# Side-chain changes at a nanobody interface with LAMTOR5

The target is late endosomal/lysosomal adaptor and MAPK and MTOR activator 5 (LAMTOR5) from Neocallimastigaceae, possibly a single domain of it: MENQFENTIQKYSSMEDVKGILVTDNNGLCLGCKGTINSNKAAYVSSLVNRAQSISLDNSKPTISIETDNTNFLISSENEIMVALAKQKMNN

The starting binder is a 112-residue nanobody: EVQLVESGGGLVQAGGSLRLSCVASGIGANLFLAAWYRQPPGNERDWVATIVSTYTFYADSVKGRFTVSRDNAKNTLYLQMNSLEPEDTATYYCWDARRNIWGQGTLVTVSS

Predicted complex (target, then binder):
């Protein structure tokens, strides 16, 4: 009865450099957003998860990490809900 | 198996308040990722509010009037509805997103 989705969301949402969160359903309906991710990203998040699931050989929905120059996105899903977290890259 | 049972619906005058409850029961029941939806008569289900861990989100139409909360000890999700308007009339459903299961709904009627 463990839930990797819950653990992932709780871990990442507590990080101070996470500046945005978006929640969406499988159809791209935004169920909430805060910070650096706006609601118009919901459909892209759902499309990414659905396409990435087609790569999975075990029908599981993968966790998706997207690295850009300034922001890393973590997208995790369970059933009909997907959560995207935006982490600001630190200047080193 | 997990089951969700909503309660607390009823008839209320515009400007009034109601608190809905959704009790999750069964082995492994929790409401870590859950939502309230509503279905006005003859219409599709509309999203109302989401709770994920400690985060809460609201549809624009209910923001500032509705509050979602969770009591983990009782496996219960609440929707506090204040300043009710006739357009809030609907059957309200609780959704456990992790398991993709729905409750049977509780009817809220707001009279003008």
């Amino acid at each position: 009865m463990e839930n990797q989705f819950e653990n992932t969301i709780q871990k990442y949402s507590s990080m101070e450099d996470v500046k945005g969160i978006l929640v969406t359903d499988n159809n791209g309906l935004c169920l909430g957003c805060k910070g650096t991710i706006n609601s118009n990203k919901a459909a892209y998040v759902s499309s990414l998860v659905n396409r990435a699931q087609s790569i999975s050989l075990d029908n599981s929905k993968p966790t998706i990490s997207i690295e850009t120059d300034n922001t890393n996105f973590l997208i995790s899903s369970e059933n009909e809900i997907m959560v995207a977290l935006a982490k600001q890259k630190m200047n080193n | 198996e997990v089951q969700l049972v909503e309660s607390g619906g009823g008839l209320v005058q515009a400007g009034g308040s109601l608190r809905l409850s959704c009790v999750a029961s069964g082995i492994g029941a929790n409401l870590f990722l859950a939502a309230w939806y509503r279905q006005p008569p003859g219409n599709e289900r509309d999203w109302v509010a989401t709770i994920v861990s400690t985060y809460t989100f609201y549809a624009d139409s209910v923001k500032g009037r509705f509050t979602v909360s969770r009591d983990n000890a009782k496996n219960t999700l609440y929707l506090q509805m204040n300043s009710l308007e006739p357009e809030d009339t609907a059957t309200y459903y609780c959704w456990d997103a992790r398991r993709n299961i729905w409750g049977q709904g509780t009817l809220v009627t707001v009279s003008s």

The site includes the target's N-terminal helix around Phe5 and Glu6, a strand from Leu31 to Lys34, and the hydrophobic Ile21, Val23 and Ile81. Numbering is sequential along each chain and follows no antibody scheme. All structures and outcomes, whether gains, losses or ties, are computational predictions rather than measurements.

All changes are in the binder. Each variant is built from, and compared with, the best design so far, called the reference.

## 1. p.Leu33Phe/p.Tyr55Leu

This variant ranks level with the starting design, which remains the reference. Leu33 in CDR1 originally lies against the target's Phe5 and Ile81, while Tyr55 in CDR2 meets target Ser13 and Ile21. The variant has no reliable binding model, so the effects of adding one ring and removing another are unresolved.

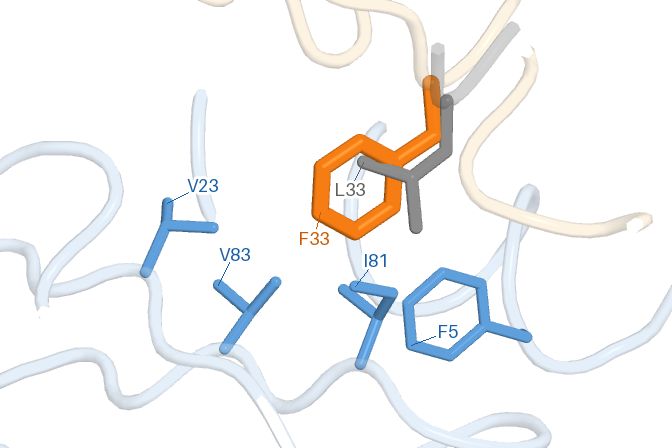
The p.Leu33Phe change near target Phe5, Val23, Ile81 and Val83, with the old side chain gray, the new one orange and target residues blue. In every panel, a dashed line is a polar contact in that particular model; some don't hold up in repeat predictions, and the text doesn't count them.

## 2. p.Tyr55Leu

Predicted affinity holds steady, and the change is not kept. Leucine preserves the packing against target Ser13 and Ile21 but loses tyrosine's hydrogen bond to the Ser13 backbone. Binder Arg98 gains a contact with target Glu6. In this pose, a nonpolar side chain appears sufficient at position 55.

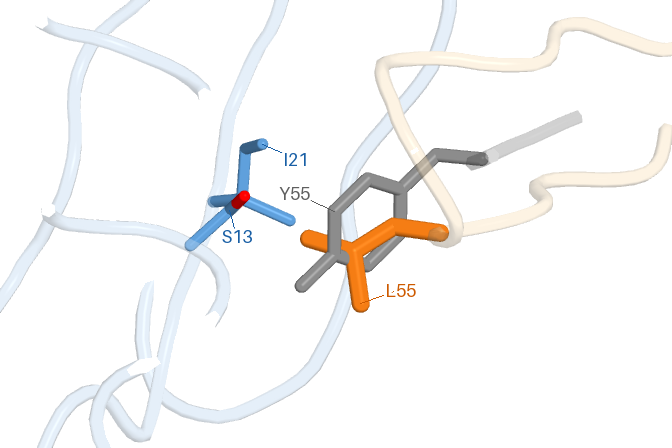
The p.Tyr55Leu change beside target Ser13 and Ile21.

## 3. p.Phe57Met/p.Trp95Lys

The pair ranks higher and becomes the reference. In CDR2, Phe57 spans target Ile21, Val23 and Gly32 to Lys34, whereas Met57 touches only Gly32 and Cys33. In CDR3, Trp95 lies on target Glu80 and Ile81, whereas Lys95 meets Leu29.

The binder shifts. Framework Tyr37 now contacts target Leu29 and hydrogen-bonds to the Cys30 backbone, and framework Trp47 reaches Cys30. Tyr55 loses its Ser13 hydrogen bond and Ile21 contact, and Ala97 leaves Ile81. Replacing two rigid rings with flexible chains may let the framework settle closer, although neither change can be credited alone.

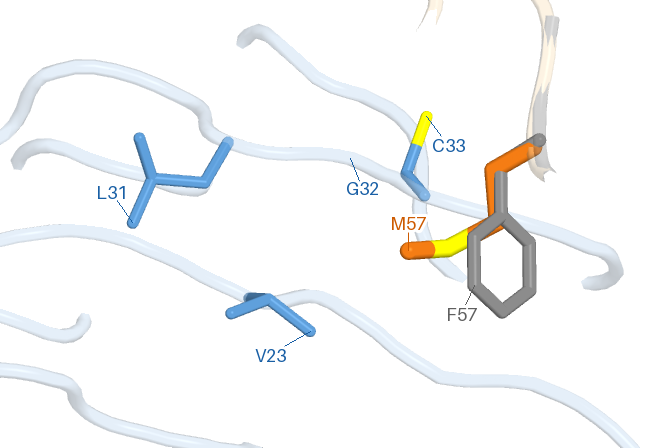
The p.Phe57Met change near target Val23 and Leu31 to Cys33, with the old binder laid onto the new pose.

## 4. p.Thr50Asp

Predicted affinity falls sharply. In the reference, Thr50 of CDR2 rests on target Leu31 and hydrogen-bonds to its backbone. The variant cannot be placed with confidence, but aspartate lacks threonine's hydroxyl and methyl groups and probably brings a poorly solvated charge against the strand. Thr50 stays.

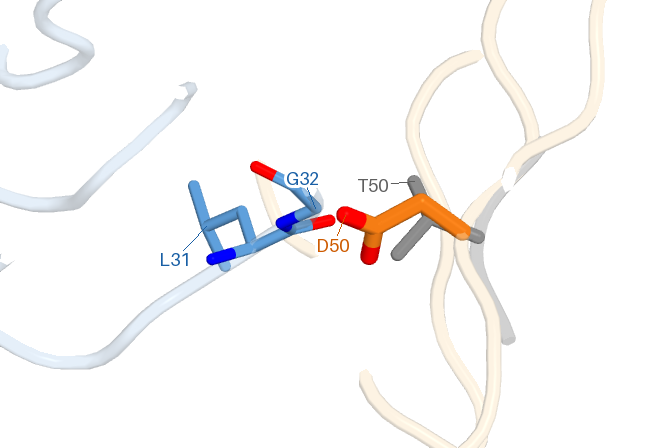
The p.Thr50Asp change near target Leu31 and Gly32, with the variant laid onto the earlier pose.

## 5. p.Phe32Trp

This variant is expected to be a weaker binder and is set aside. Phe32 in CDR1 lies against Glu6 on the target helix. The larger indole may fit poorly there, though no dependable pose is available to confirm this.

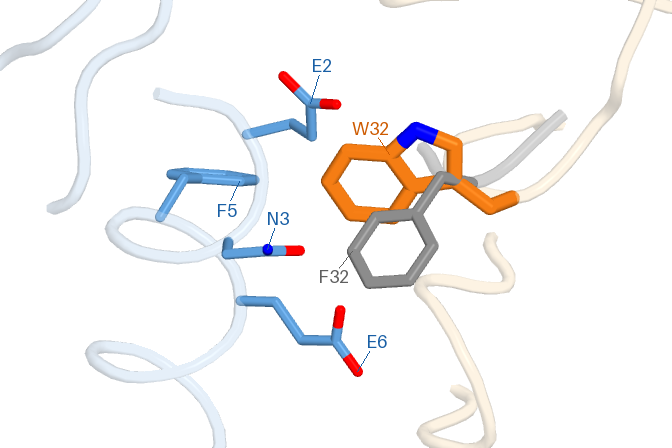
The p.Phe32Trp change near target Glu2, Asn3, Phe5 and Glu6.

## 6. p.Tyr58Met

The variant ranks lower, so Tyr58 is retained. This CDR2 residue only grazes target Cys33, and the variant's placement is uncertain. The contacts do not explain the loss.

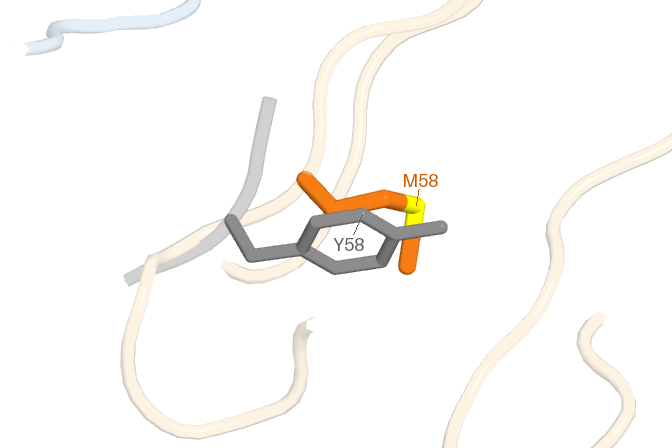
The p.Tyr58Met change, with no target residue near enough to be drawn.

## 7. p.Ala97Val

A much weaker binder is predicted, and Ala97 stays. Its methyl group, in CDR3, sits against target Leu31. Valine is more hydrophobic, but its branch may need more room than this contact allows. With no trustworthy pose, crowding remains an inference.

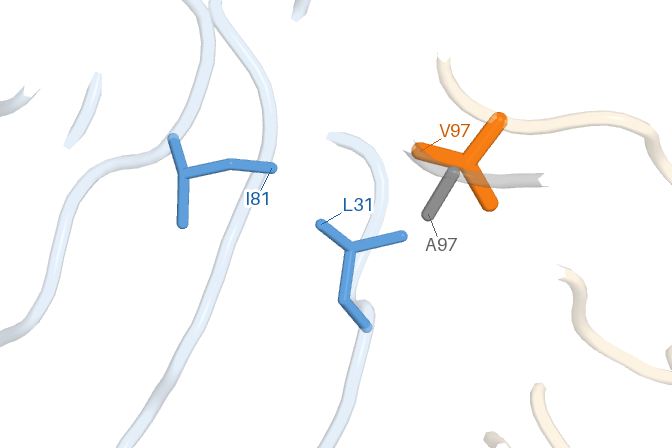
The p.Ala97Val change beside target Leu31 and Ile81.

## 8. p.Met57Tyr

The variant ranks far lower and is discarded. Met57 lies over target Gly32 and Cys33, and no convincing complex emerges with tyrosine. A flexible chain plausibly follows this stretch of strand better than a rigid ring, now that the binder has shifted.

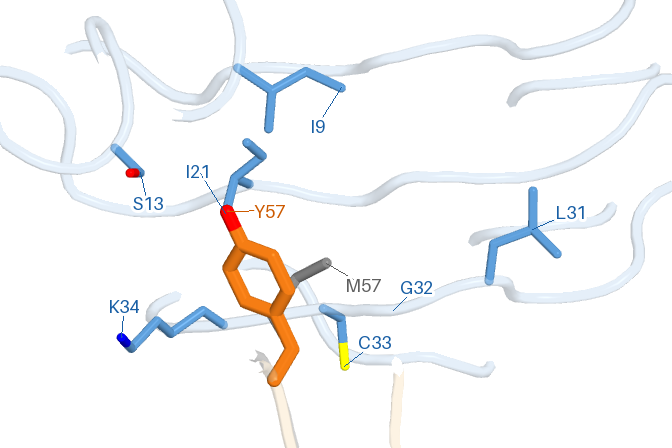
The p.Met57Tyr change near target Ile9, Ser13, Ile21 and Leu31 to Lys34, with the variant laid onto the earlier pose.

## 9. p.Tyr55Phe/p.Met57Phe

Predicted affinity falls, and neither change is kept. In the reference, Tyr55 contacts target Ser13 and Lys34 and hydrogen-bonds to the latter. The variant removes its hydroxyl and restores a ring at position 57, over target Gly32 and Cys33. Either could be responsible, and the pose is too uncertain to tell.

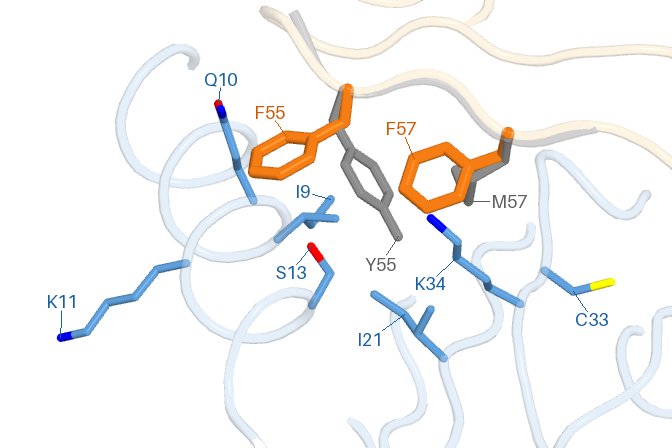
The p.Tyr55Phe/p.Met57Phe changes near target Ile9, Ser13, Cys33 and Lys34, with the variant laid onto the earlier pose.

## 10. p.Leu33Phe

Predicted affinity rises sharply, making this the reference. Leu33 reaches only target Ile81, while Phe33 also meets Glu6 and Leu31, apparently filling space between helix and strand. Binder Ser53 gains a hydrogen bond to target Gln10, and Arg98 loses contact with Glu2.

The same change brings no gain in variant 1, where it accompanies p.Tyr55Leu on the starting sequence. Its value therefore seems to depend on its surroundings.

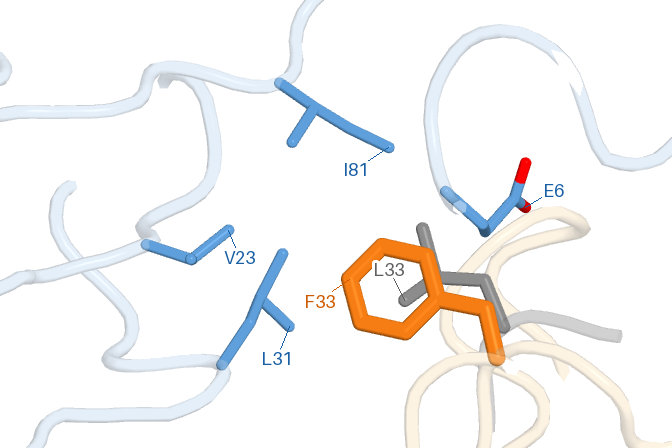
The p.Leu33Phe change among target Glu6, Val23, Leu31 and Ile81.

## 11. p.Tyr55His/p.Arg98His

This pair ranks far lower and is dropped. Tyr55 now lies against target Gln10, Ser13 and Lys34, and Arg98 in CDR3 forms a salt bridge with target Glu6. Histidine is shorter than arginine and mostly neutral, so it probably cannot keep that bridge. The variant lacks a reliable pose, however, and the change at 55 may contribute too.

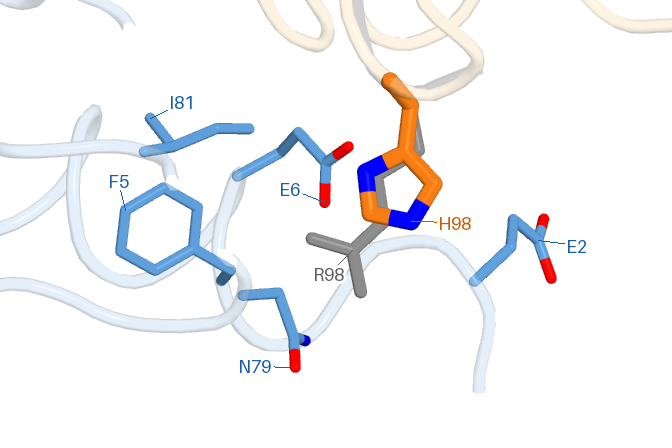
The p.Arg98His change near target Glu2, Phe5, Glu6, Asn79 and Ile81, with the variant laid onto the earlier pose.

## 12. p.Tyr55Pro

The variant is expected to be a much weaker binder, so Tyr55 remains. No secure placement is found. Proline offers little reach toward target Gln10, Ser13 and Lys34, and it may distort CDR2. Leucine, tolerated earlier, has more reach and leaves the backbone freer.

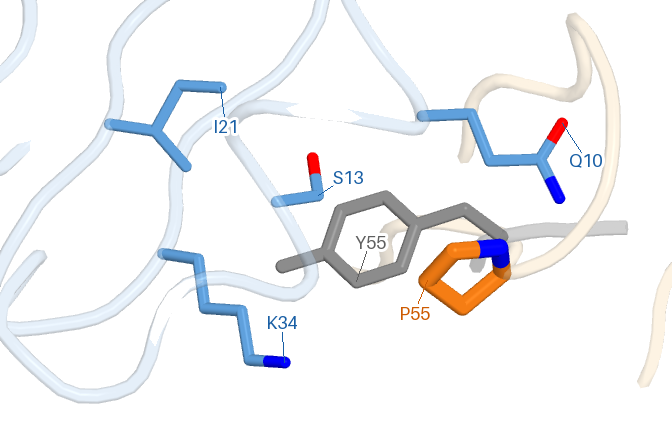
The p.Tyr55Pro change near target Gln10, Ser13, Ile21 and Lys34.

## 13. p.Phe32Leu/p.Thr50Asn

Predicted affinity falls steeply, leaving the reference unchanged. Phe32 at this stage touches target Asn3, and Thr50 still packs and hydrogen-bonds at target Leu31. Asparagine is uncharged but, like aspartate, may fit less well than threonine. The accompanying loss of the Phe32 ring and an unresolved pose prevent a firm assignment.

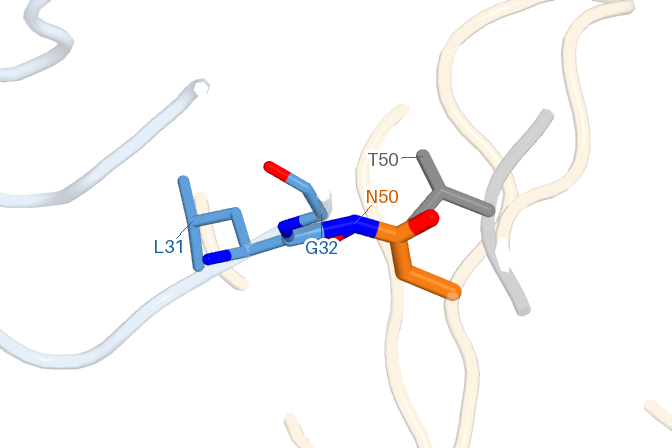
The p.Thr50Asn change beside target Leu31 and Gly32.

## 14. p.Val52Ala

The variant ranks higher and takes over as the reference. Val52 in CDR2 touches target Glu6, whereas Ala52 touches Phe5, and the pose shifts again. Binder Phe33 exchanges target Glu6 and Ile81 for Met1, Glu2 and Phe5, while Thr50 loses its packing on Leu31. The smaller side chain probably makes room for the target's Phe5 ring.

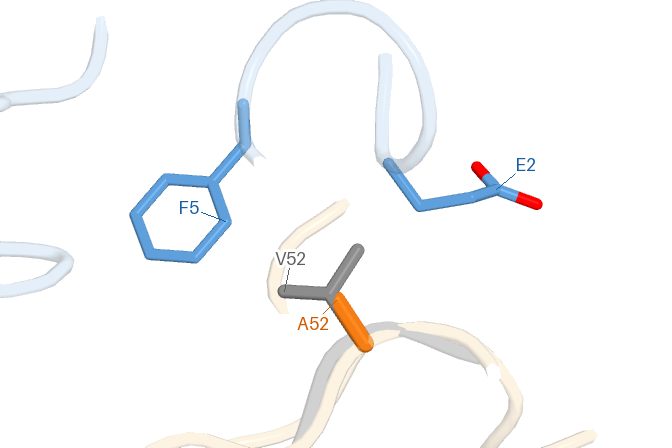
The p.Val52Ala change near target Glu2 and Phe5, with the old binder laid onto the new pose.

## 15. p.Phe33Trp

This variant ranks far lower and is not retained. Trp33 keeps phenylalanine's contacts with target Phe5 and Leu31 but loses Met1 and Glu2. Framework Trp47 also loses its packing and backbone hydrogen bond at target Leu31. The indole seems too bulky, disturbing the fit beyond its own position.

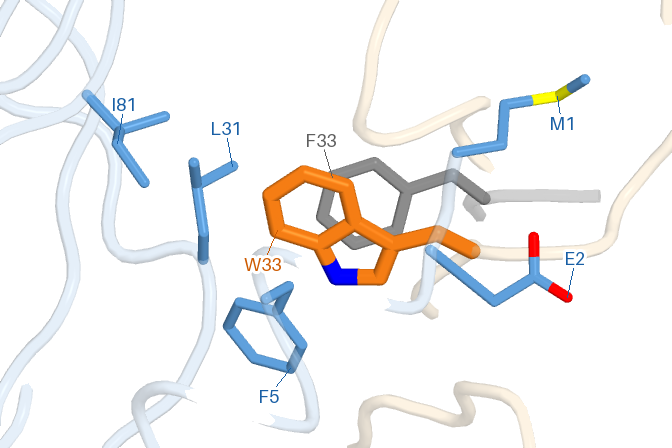
The p.Phe33Trp change among target Met1, Glu2, Phe5, Leu31 and Ile81.

## 16. p.Met57Phe

A much weaker binder is expected, and Met57 stays. Methionine now spans target Ile9 and Gly32 to Lys34, while phenylalanine yields no credible pose. This isolated reversal agrees with variants 8 and 9: the shifted interface appears to suit a flexible chain better than a ring.

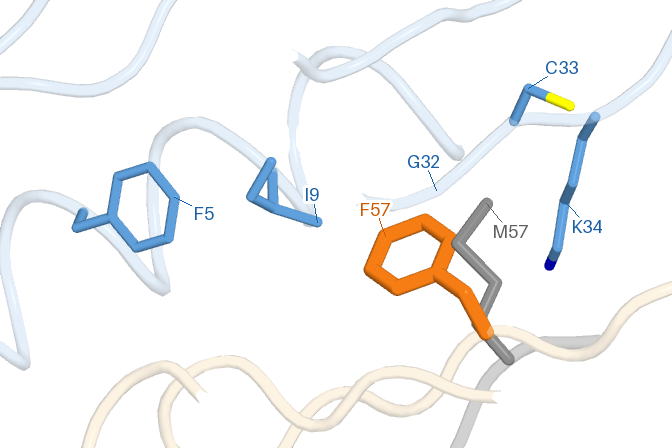
The p.Met57Phe change near target Phe5, Ile9 and Gly32 to Lys34.

## The resulting design

The best design is variant 14, which carries p.Leu33Phe/p.Val52Ala/p.Phe57Met/p.Trp95Lys. It ranks far higher than the start, and its interface is modelled with confidence.

Its sequence is: EVQLVESGGGLVQAGGSLRLSCVASGIGANLFFAAWYRQPPGNERDWVATIASTYTMYADSVKGRFTVSRDNAKNTLYLQMNSLEPEDTATYYCKDARRNIWGQGTLVTVSS

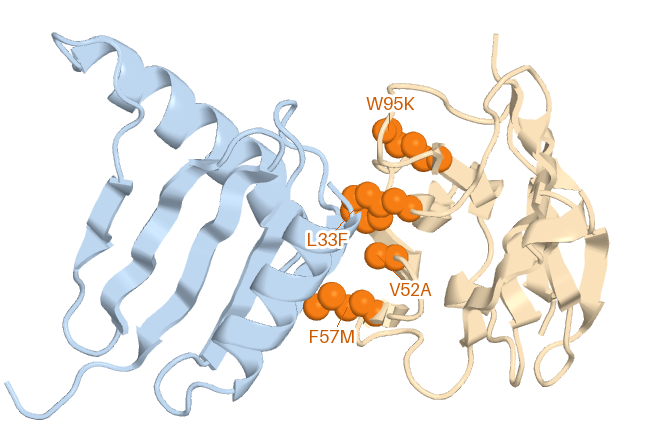
The whole final complex, with the target pale blue, the binder pale orange and side chains that differ from the start as orange spheres.

## What the target favors

The predictions favor closely fitted, mostly nonpolar packing on the target's helix and strand. Target Phe5 is surrounded by binder Phe33, Thr50, Ala52 and Tyr55. Position 33 does best with phenylalanine, 52 with a small side chain, and 55 with one that has reach.

Along the strand, binder Thr50 and Trp47 hydrogen-bond to the target's Leu31 backbone, and flexible Met57 covers Gly32 to Lys34. Binder Tyr37, Lys95 and Trp102 gather around target Leu29, with Tyr37 bonding to the Cys30 backbone. Arg98 supplies a positive charge for the acidic helix, finally pairing with target Glu2. Lys95 and Arg98 are never tested singly, and the framework residues go unvaried.

The predictions disfavor tryptophan at binder positions 32 and 33, aspartate at 50, proline at 55, methionine at 58, valine at 97, and aromatic rings at 57 in the shifted pose. At this site, a side chain that fits generally fares better than one that is simply larger.